Interviewer: The target is a helix-turn-helix DNA binding domain protein from Caudoviricetes.

Target sequence: MAESFRCAILHTPYKLVTPNTWATLEDAVRAMNEIDRANIFTTIERKNPKTGRYEEVPDHEYIGLKIRLLDERIRTTRR

Starting nanobody, numbered sequentially: EVQLVESGGGVVQPGGSLRLSCAASGFTVSDYHLYWYRQAAGIERELIAAIISNGIPLYVDSVKGRFTISRDNSENTMYLQMNSLRAEDTGLYYCARDLRAGNRLNFGQPEYSWGQGTLVTVSS

Structure prediction before any mutation:
Amino acid sequence: MAESFRCAILHTPYKLVTPNTWATLEDAVRAMNEIDRANIFTTIERKNPKTGRYEEVPDHEYIGLKIRLLDERIRTTRR
Amino acid sequence: EVQLVESGGGVVQPGGSLRLSCAASGFTVSDYHLYWYRQAAGIERELIAAIISNGIPLYVDSVKGRFTISRDNSENTMYLQMNSLRAEDTGLYYCARDLRAGNRLNFGQPEYSWGQGTLVTVSS
Repeated sequence: MAESFRCAILHTPYKLVTPNTWATLEDAVRAMNEIDRANIFTTIERKNPKTGRYEEVPDHEYIGLKIRLLDERIRTTRR
Repeated sequence: EVQLVESGGGVVQPGGSLRLSCAASGFTVSDYHLYWYRQAAGIERELIAAIISNGIPLYVDSVKGRFTISRDNSENTMYLQMNSLRAEDTGLYYCARDLRAGNRLNFGQPEYSWGQGTLVTVSS
């Protein structure tokens, strides 16, 4: 019943995925931001409940959240 | 001199487990992205797992939930715990390091240092 999100990276021709999934988009974006610290381009995928397969979440759905969470981390790290 | 030495391969039954090791020398494992690849007879090497420089593990879907990549920075060693092994997991397993510094990643073709491989055979 809960939503399921994961992070994915493209290492052509392979796709690698996180072992963890997250129930909220916000937690998945936090994980994405941690992968980004290693200079790796990532995407977020959401499990389609009808097919059981993960599908890419378009970046416009989370870009504002991603920026907000990066700003929060910067303020916390400066302490 | 960069060296990677794989060990821990062997013969196991389907459903069994093995733990592979990749002992590294000439560099610090936490500075680089590290990879496990495998190669079955007559097939190109295929990527199965990565541990990126900040310690986050990643997997191809076919091994996710069965294999666990990890590292021990104090031993300068990477590991692959393989559970629920299947016949299609049979092959020569290689660890690899990206030749570029671990905090620079390009979309171009990766360049790796490779070990010699360790053989895993899953048979009844």

The structures and binding effects discussed here are computed predictions, not experimental measurements.

What does the binder mutation P to Y at position 57, in CDR2, do?

Designer: It is predicted to impair binding severely. The proline rests against target P19, and with tyrosine the binder has no reliable placement. Proline's compact ring or its restraint on the backbone may matter here.

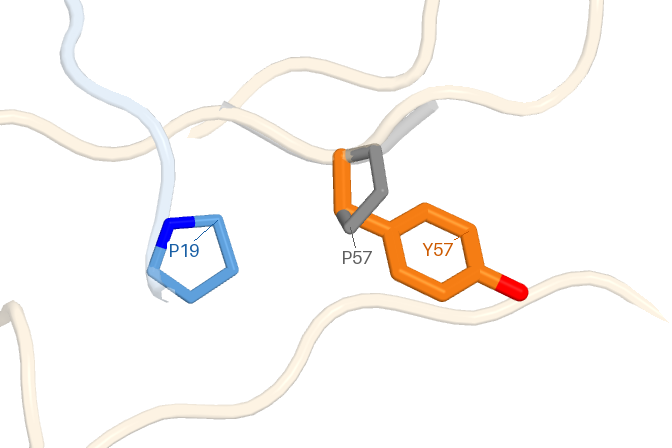
P to Y at position 57 near target P19, with the old side chain gray, the new one orange and the target blue. Only one of the repeated predictions is pictured each time, with dashes for its possible hydrogen bonds; some don't hold up in repeat predictions, and the text doesn't count them.

Interviewer: And F to L at position 107, in CDR3?

Designer: That is predicted to improve binding, and it gives the best design so far. Neither side chain keeps a steady hold on the target, so the contacts don't explain the gain.

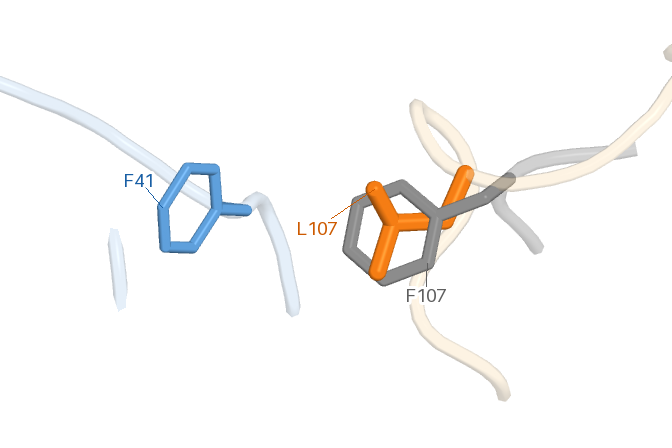
F to L at position 107, with target F41.

Interviewer: Building on that, what about A to F at position 50, L to D at 58 and P to N at 110?

Designer: Together they are predicted to be very damaging, with no dependable bound structure. In CDR2, A50 grazes target L16, while L58 nestles against target I9, L16, V17 and T18. In CDR3, P110 lies on target H11. Putting aspartate's charge on a largely nonpolar patch is a plausible cost, though the three mutations can't be separated.

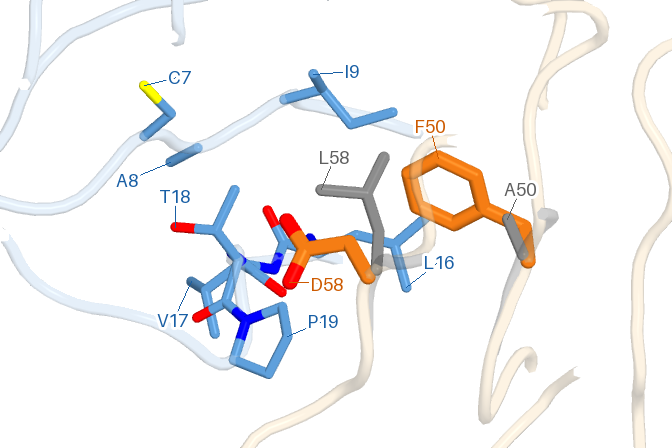
L to D at position 58 and A to F at 50, overlaid on the earlier pose, with target C7 to I9 and L16 to P19.

Interviewer: How about L to V at position 58, R to S at 104 and P to D at 110?

Designer: This is expected to be a much weaker binder. V58 reaches the same residues as leucine, but position 104 in CDR3 trades contact with target F41 for a hydrogen bond to the target's N39 backbone, and D110 lets go of target H11. Binder H33 also loses its bond and packing with target A38, and binder E46 leaves target Y14.

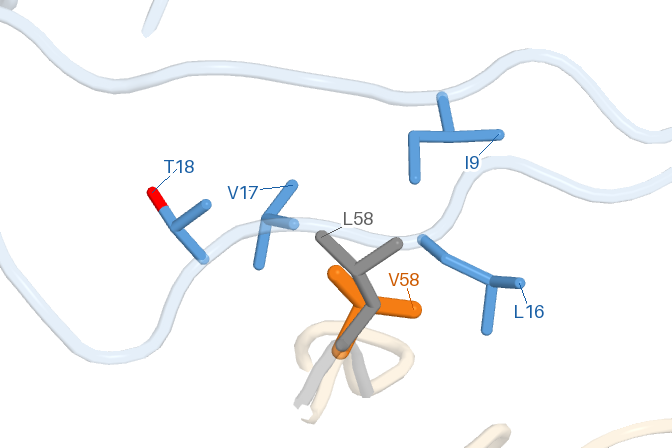
L to V at position 58, with target I9, L16, V17 and T18.

Interviewer: What comes of P to V at position 57, L to I at 58 and Y to F at 59?

Designer: They are predicted to be very harmful, and no convincing complex forms. This CDR2 stretch follows target L16 to P19, with binder Y59 bonding backbone to backbone with target V17. Valine and isoleucine branch close to the backbone and might disturb that alignment.

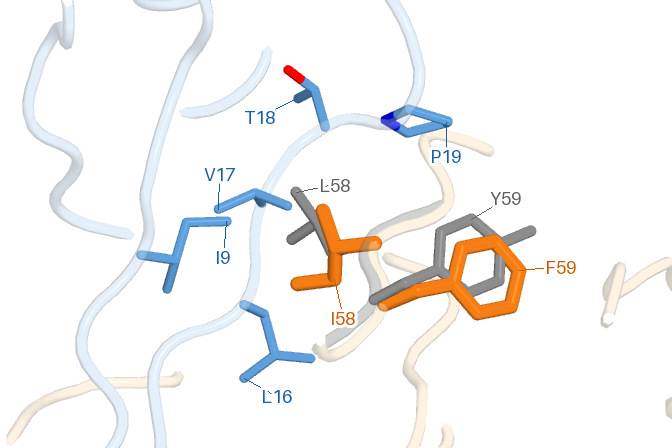
L to I at position 58 and Y to F at 59, with target I9 and L16 to P19.

Interviewer: And Y to F at position 59 with G to V at 102 and N to D at 103?

Designer: That is predicted to be harmless but no better, so it isn't kept. F59 retains the backbone bond to target V17 and the contact with P19, suggesting the hydroxyl is dispensable. In CDR3, position 102 loses its backbone bond to target N39, which 103 still only brushes. Binder L105 replaces R104 against target F41.

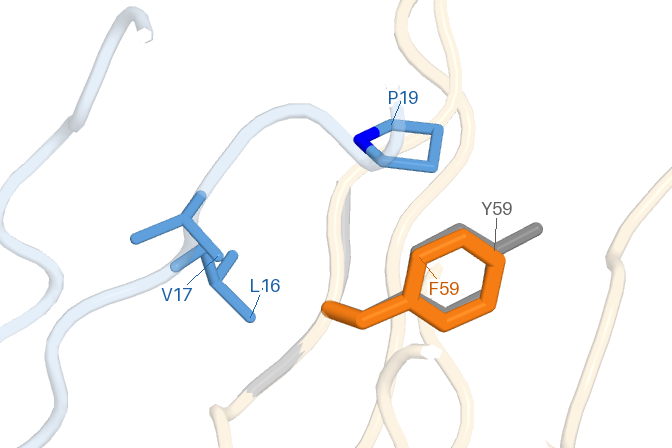
Y to F at position 59, with target L16, V17 and P19.

Interviewer: What about P to S at position 110 alone?

Designer: It is predicted to impair binding. Serine gives up proline's contact with target H11, and binder H33 and I52 come away from target A38, although binder L105 gains target I9. Losing proline may let the loop settle differently.

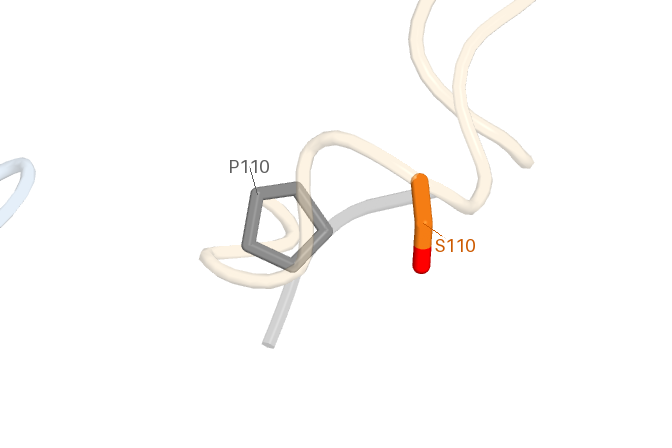
P to S at position 110, with the old binder overlaid on the new pose and no target residue near enough to draw.

Interviewer: Take L to I at position 58, N to L at 103 and P to T at 110.

Designer: The set is predicted to be highly damaging, leaving the binder's placement uncertain. N103 only skims target N39, so I suspect the changes at L58, on the target's nonpolar patch, and P110, on target H11, but this step isolates neither.

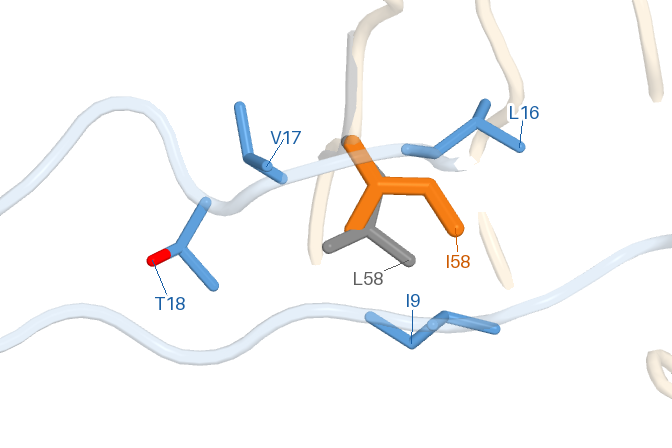
L to I at position 58, with target I9, L16, V17 and T18.

Interviewer: What about A to K at position 50, S to T at 53 and P to Q at 110?

Designer: These are predicted to be advantageous, and all three join L107 in the best design so far. Where alanine hardly reaches, K50 lies against target I9 and L16 and hydrogen-bonds to target N39. Lysine's long hydrocarbon stem and polar tip seem suited to that mixed surface. T53 in CDR2, like serine, just grazes target A38, and Q110 loses target H11.

Elsewhere, binder V60 gains target L16, and binder R104 moves from target F41 to I40 and a bond with the D36 backbone, while binder H33 leaves target I40. Lysine is a tempting explanation, but the credit belongs to the group.

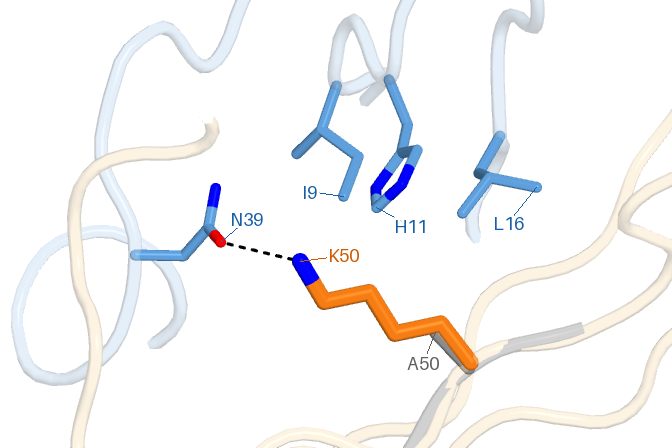
A to K at position 50, with target I9, H11, L16 and N39.

Interviewer: From there, what do D to S at position 31, L to I at 105 and Y to L at 112 do?

Designer: The result is expected to be a weaker binder. Position 31 in CDR1 has no lasting contact either way. In CDR3, I105 loses target I40 and only brushes N39, while L112 cannot make tyrosine's hydrogen bond to target H11. The new bonds from binder K50 and R104 also disappear.

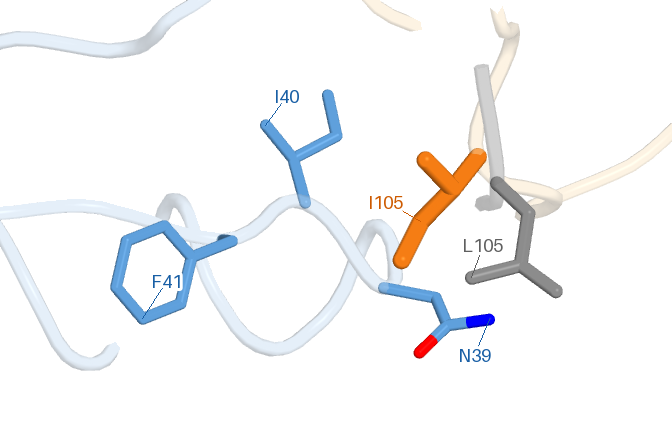
L to I at position 105, with target N39, I40 and F41.

Interviewer: And H to F at position 33, in CDR1?

Designer: It is predicted to be harmful. Phenylalanine touches target A38 and I40 but cannot reproduce histidine's hydrogen bond to the A38 backbone, and binder K50 and R104 lose their bonds too. Extra nonpolar contact apparently doesn't compensate.

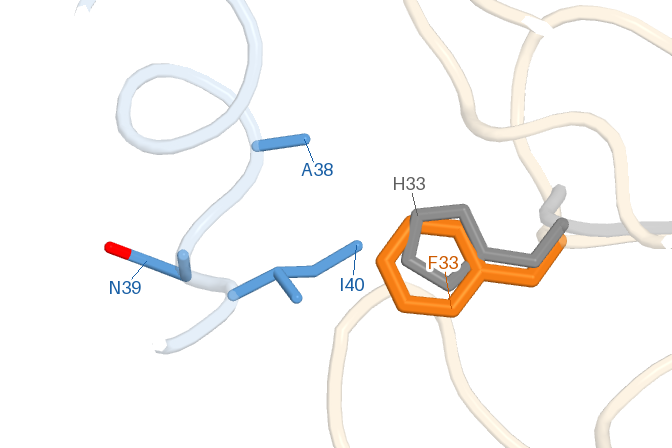
H to F at position 33, with target A38, N39 and I40.

Interviewer: How about Y to R at position 59, R to K at 104 and N to L at 106?

Designer: They are predicted to impair binding greatly, and no trustworthy arrangement emerges. All three original residues make hydrogen bonds: Y59 to target V17, R104 to target D36, and N106 in CDR3 to target H11. Any of the replacements could contribute.

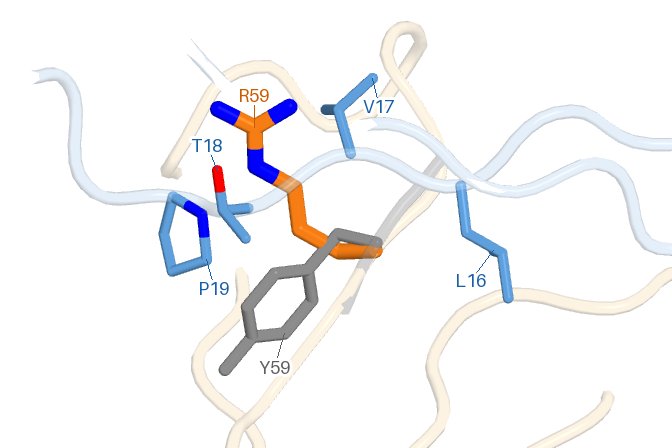
Y to R at position 59, with target L16, V17, T18 and P19.

Interviewer: What does I to R at position 56, in CDR2, do?

Designer: It is predicted to be severely damaging. Isoleucine leans on the target helix at E34 and I35, whereas the arginine variant finds no clear way to sit. Despite the nearby glutamate, this spot seems to prefer compact nonpolar packing to a long, charged side chain.

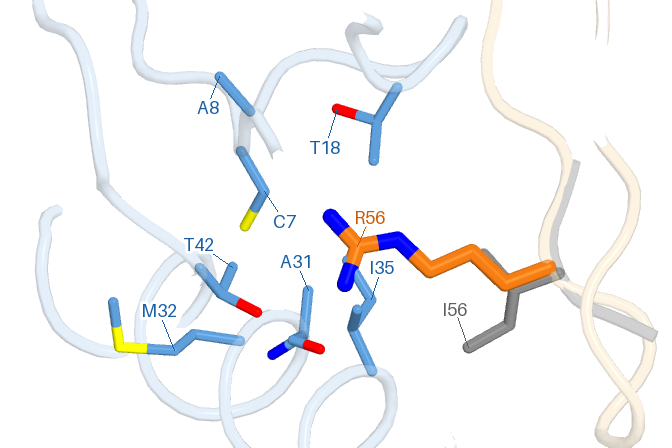
I to R at position 56, overlaid on the earlier pose, with target residues including T18, A31, M32 and I35.

Interviewer: And N to T at position 106?

Designer: That variant is expected to be a weaker binder. Asparagine both touches and hydrogen-bonds to target H11, and threonine does neither steadily. The bonds from binder K50 and R104 go as well. Polarity alone seems insufficient without the amide's reach and geometry.

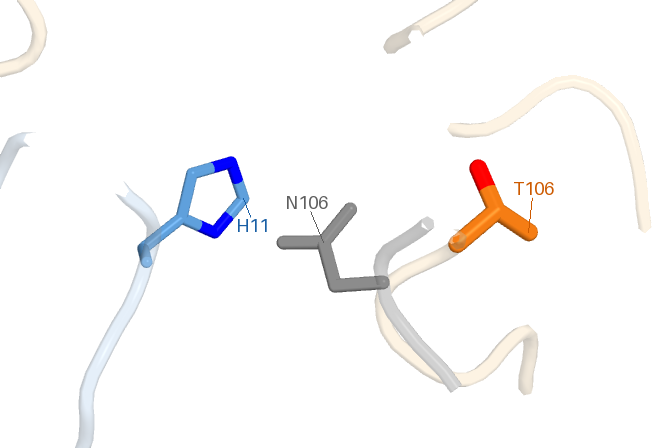
N to T at position 106, with target H11.

Interviewer: What about P to F at position 57?

Designer: It is predicted to be very harmful. Proline's fit against target P19 gives way to glancing contact with V17, T18 and P19. Binder H33 and K50 lose their hydrogen bonds, although binder N103 gains one to target N39. As with tyrosine, a large aromatic ring seems a poor substitute.

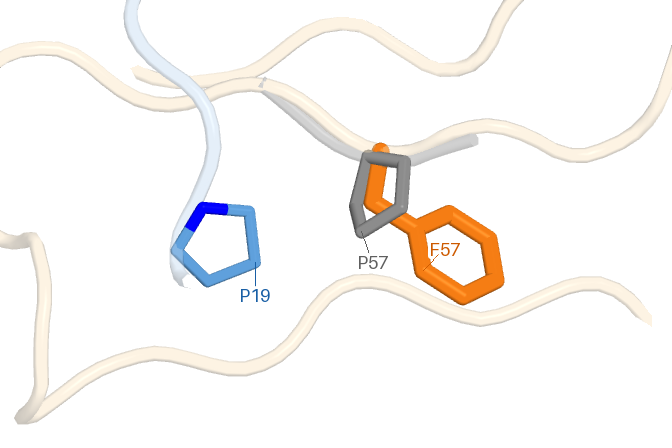
P to F at position 57, with target P19.

Interviewer: And R to I at position 104?

Designer: This mutation is predicted to impair binding. Arginine lies along target A38 and I40 and bonds to the D36 backbone. Isoleucine, shorter and lacking a side-chain donor, holds none of these. Binder K50 also loses target N39, and binder L105 loses target I40.

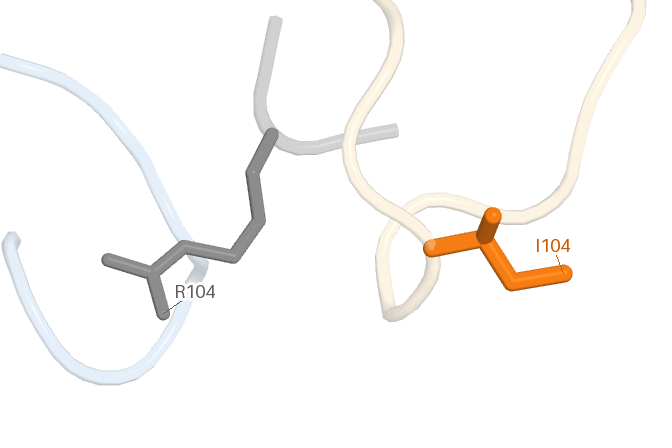
R to I at position 104, with the old binder overlaid on the new pose and no target residue near enough to draw.

Interviewer: What does L to I at position 58 do alone?

Designer: It is predicted to be highly damaging, with no reliable complex. The two residues are equal in size and both nonpolar, so the target patch of I9, L16, V17 and T18 probably selects for shape. This mutation could be enough to account for the two earlier steps that include it.

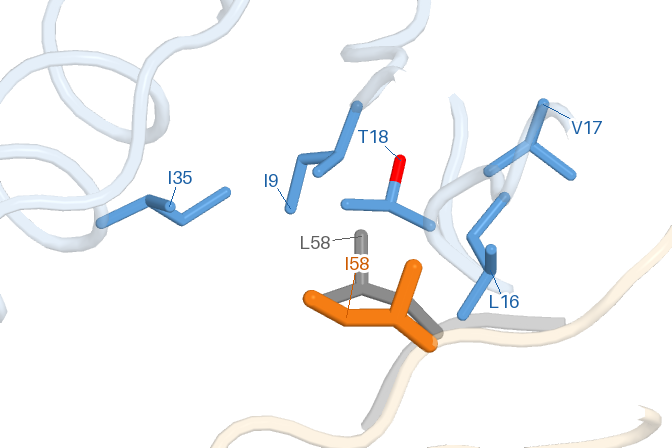
L to I at position 58, with target I9, L16, V17, T18 and I35.

Interviewer: And N to L at position 106 alone?

Designer: It is predicted to be harmful. Leucine resembles asparagine in outline but cannot hydrogen-bond through its side chain, and contact with target H11 vanishes, along with the bonds from binder K50 and R104. Like threonine, it suggests that the amide matters.

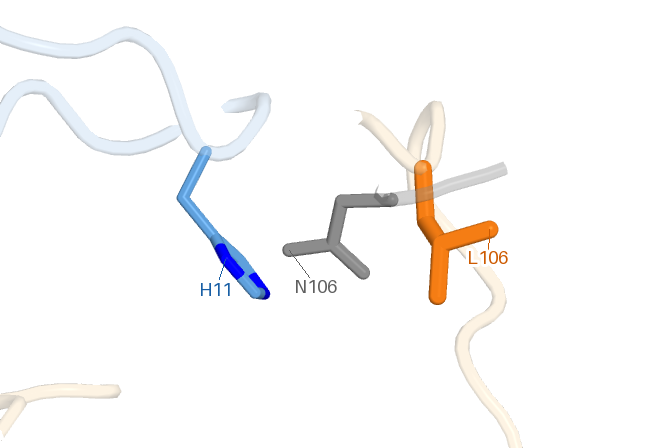
N to L at position 106, with target H11.

Interviewer: Which design is best overall?

Designer: The one carrying A to K at position 50, S to T at 53, F to L at 107 and P to Q at 110. It is expected to be a much stronger binder than the start, with moderate confidence in its modelled interface.

Its sequence is: EVQLVESGGGVVQPGGSLRLSCAASGFTVSDYHLYWYRQAAGIERELIAKIITNGIPLYVDSVKGRFTISRDNSENTMYLQMNSLRAEDTGLYYCARDLRAGNRLNLGQQEYSWGQGTLVTVSS

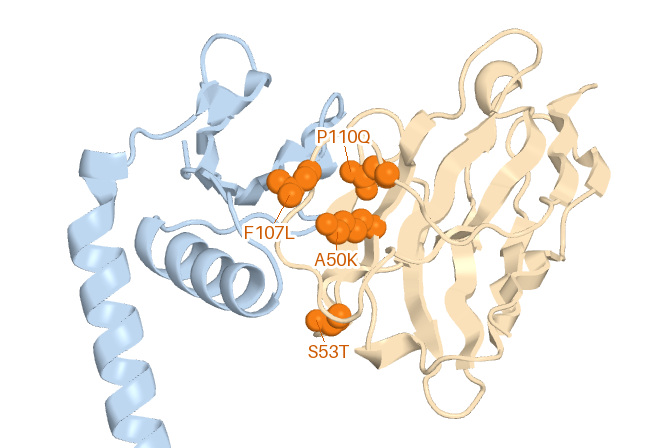
The whole final complex, with the target pale blue, the binder pale orange and side chains that differ from the start as orange spheres.

Interviewer: So what does this target want from a binder?

Designer: The predictions favor closely fitted nonpolar side chains in CDR2: I56 on the target helix, P57 on target P19 and L58 on the patch around target I9 and L16. Beside them, tyrosine or phenylalanine at 59 keeps the backbone bond to target V17. The framework adds L47 against target H11, Y14 and L16, and a salt bridge from D61 to target R6, though neither is varied here.

Around that core, they favor side chains that can reach a hydrogen-bond partner: H33 and R104 to the backbone of target A38 and D36 respectively, K50 to target N39, and N106 and Y112 to target H11. These bonds appear coupled, since losing one often removes others.

They argue against arginine at 56, aromatic rings at 57, even isoleucine at 58, and nonpolar replacements at 33, 104 or 106.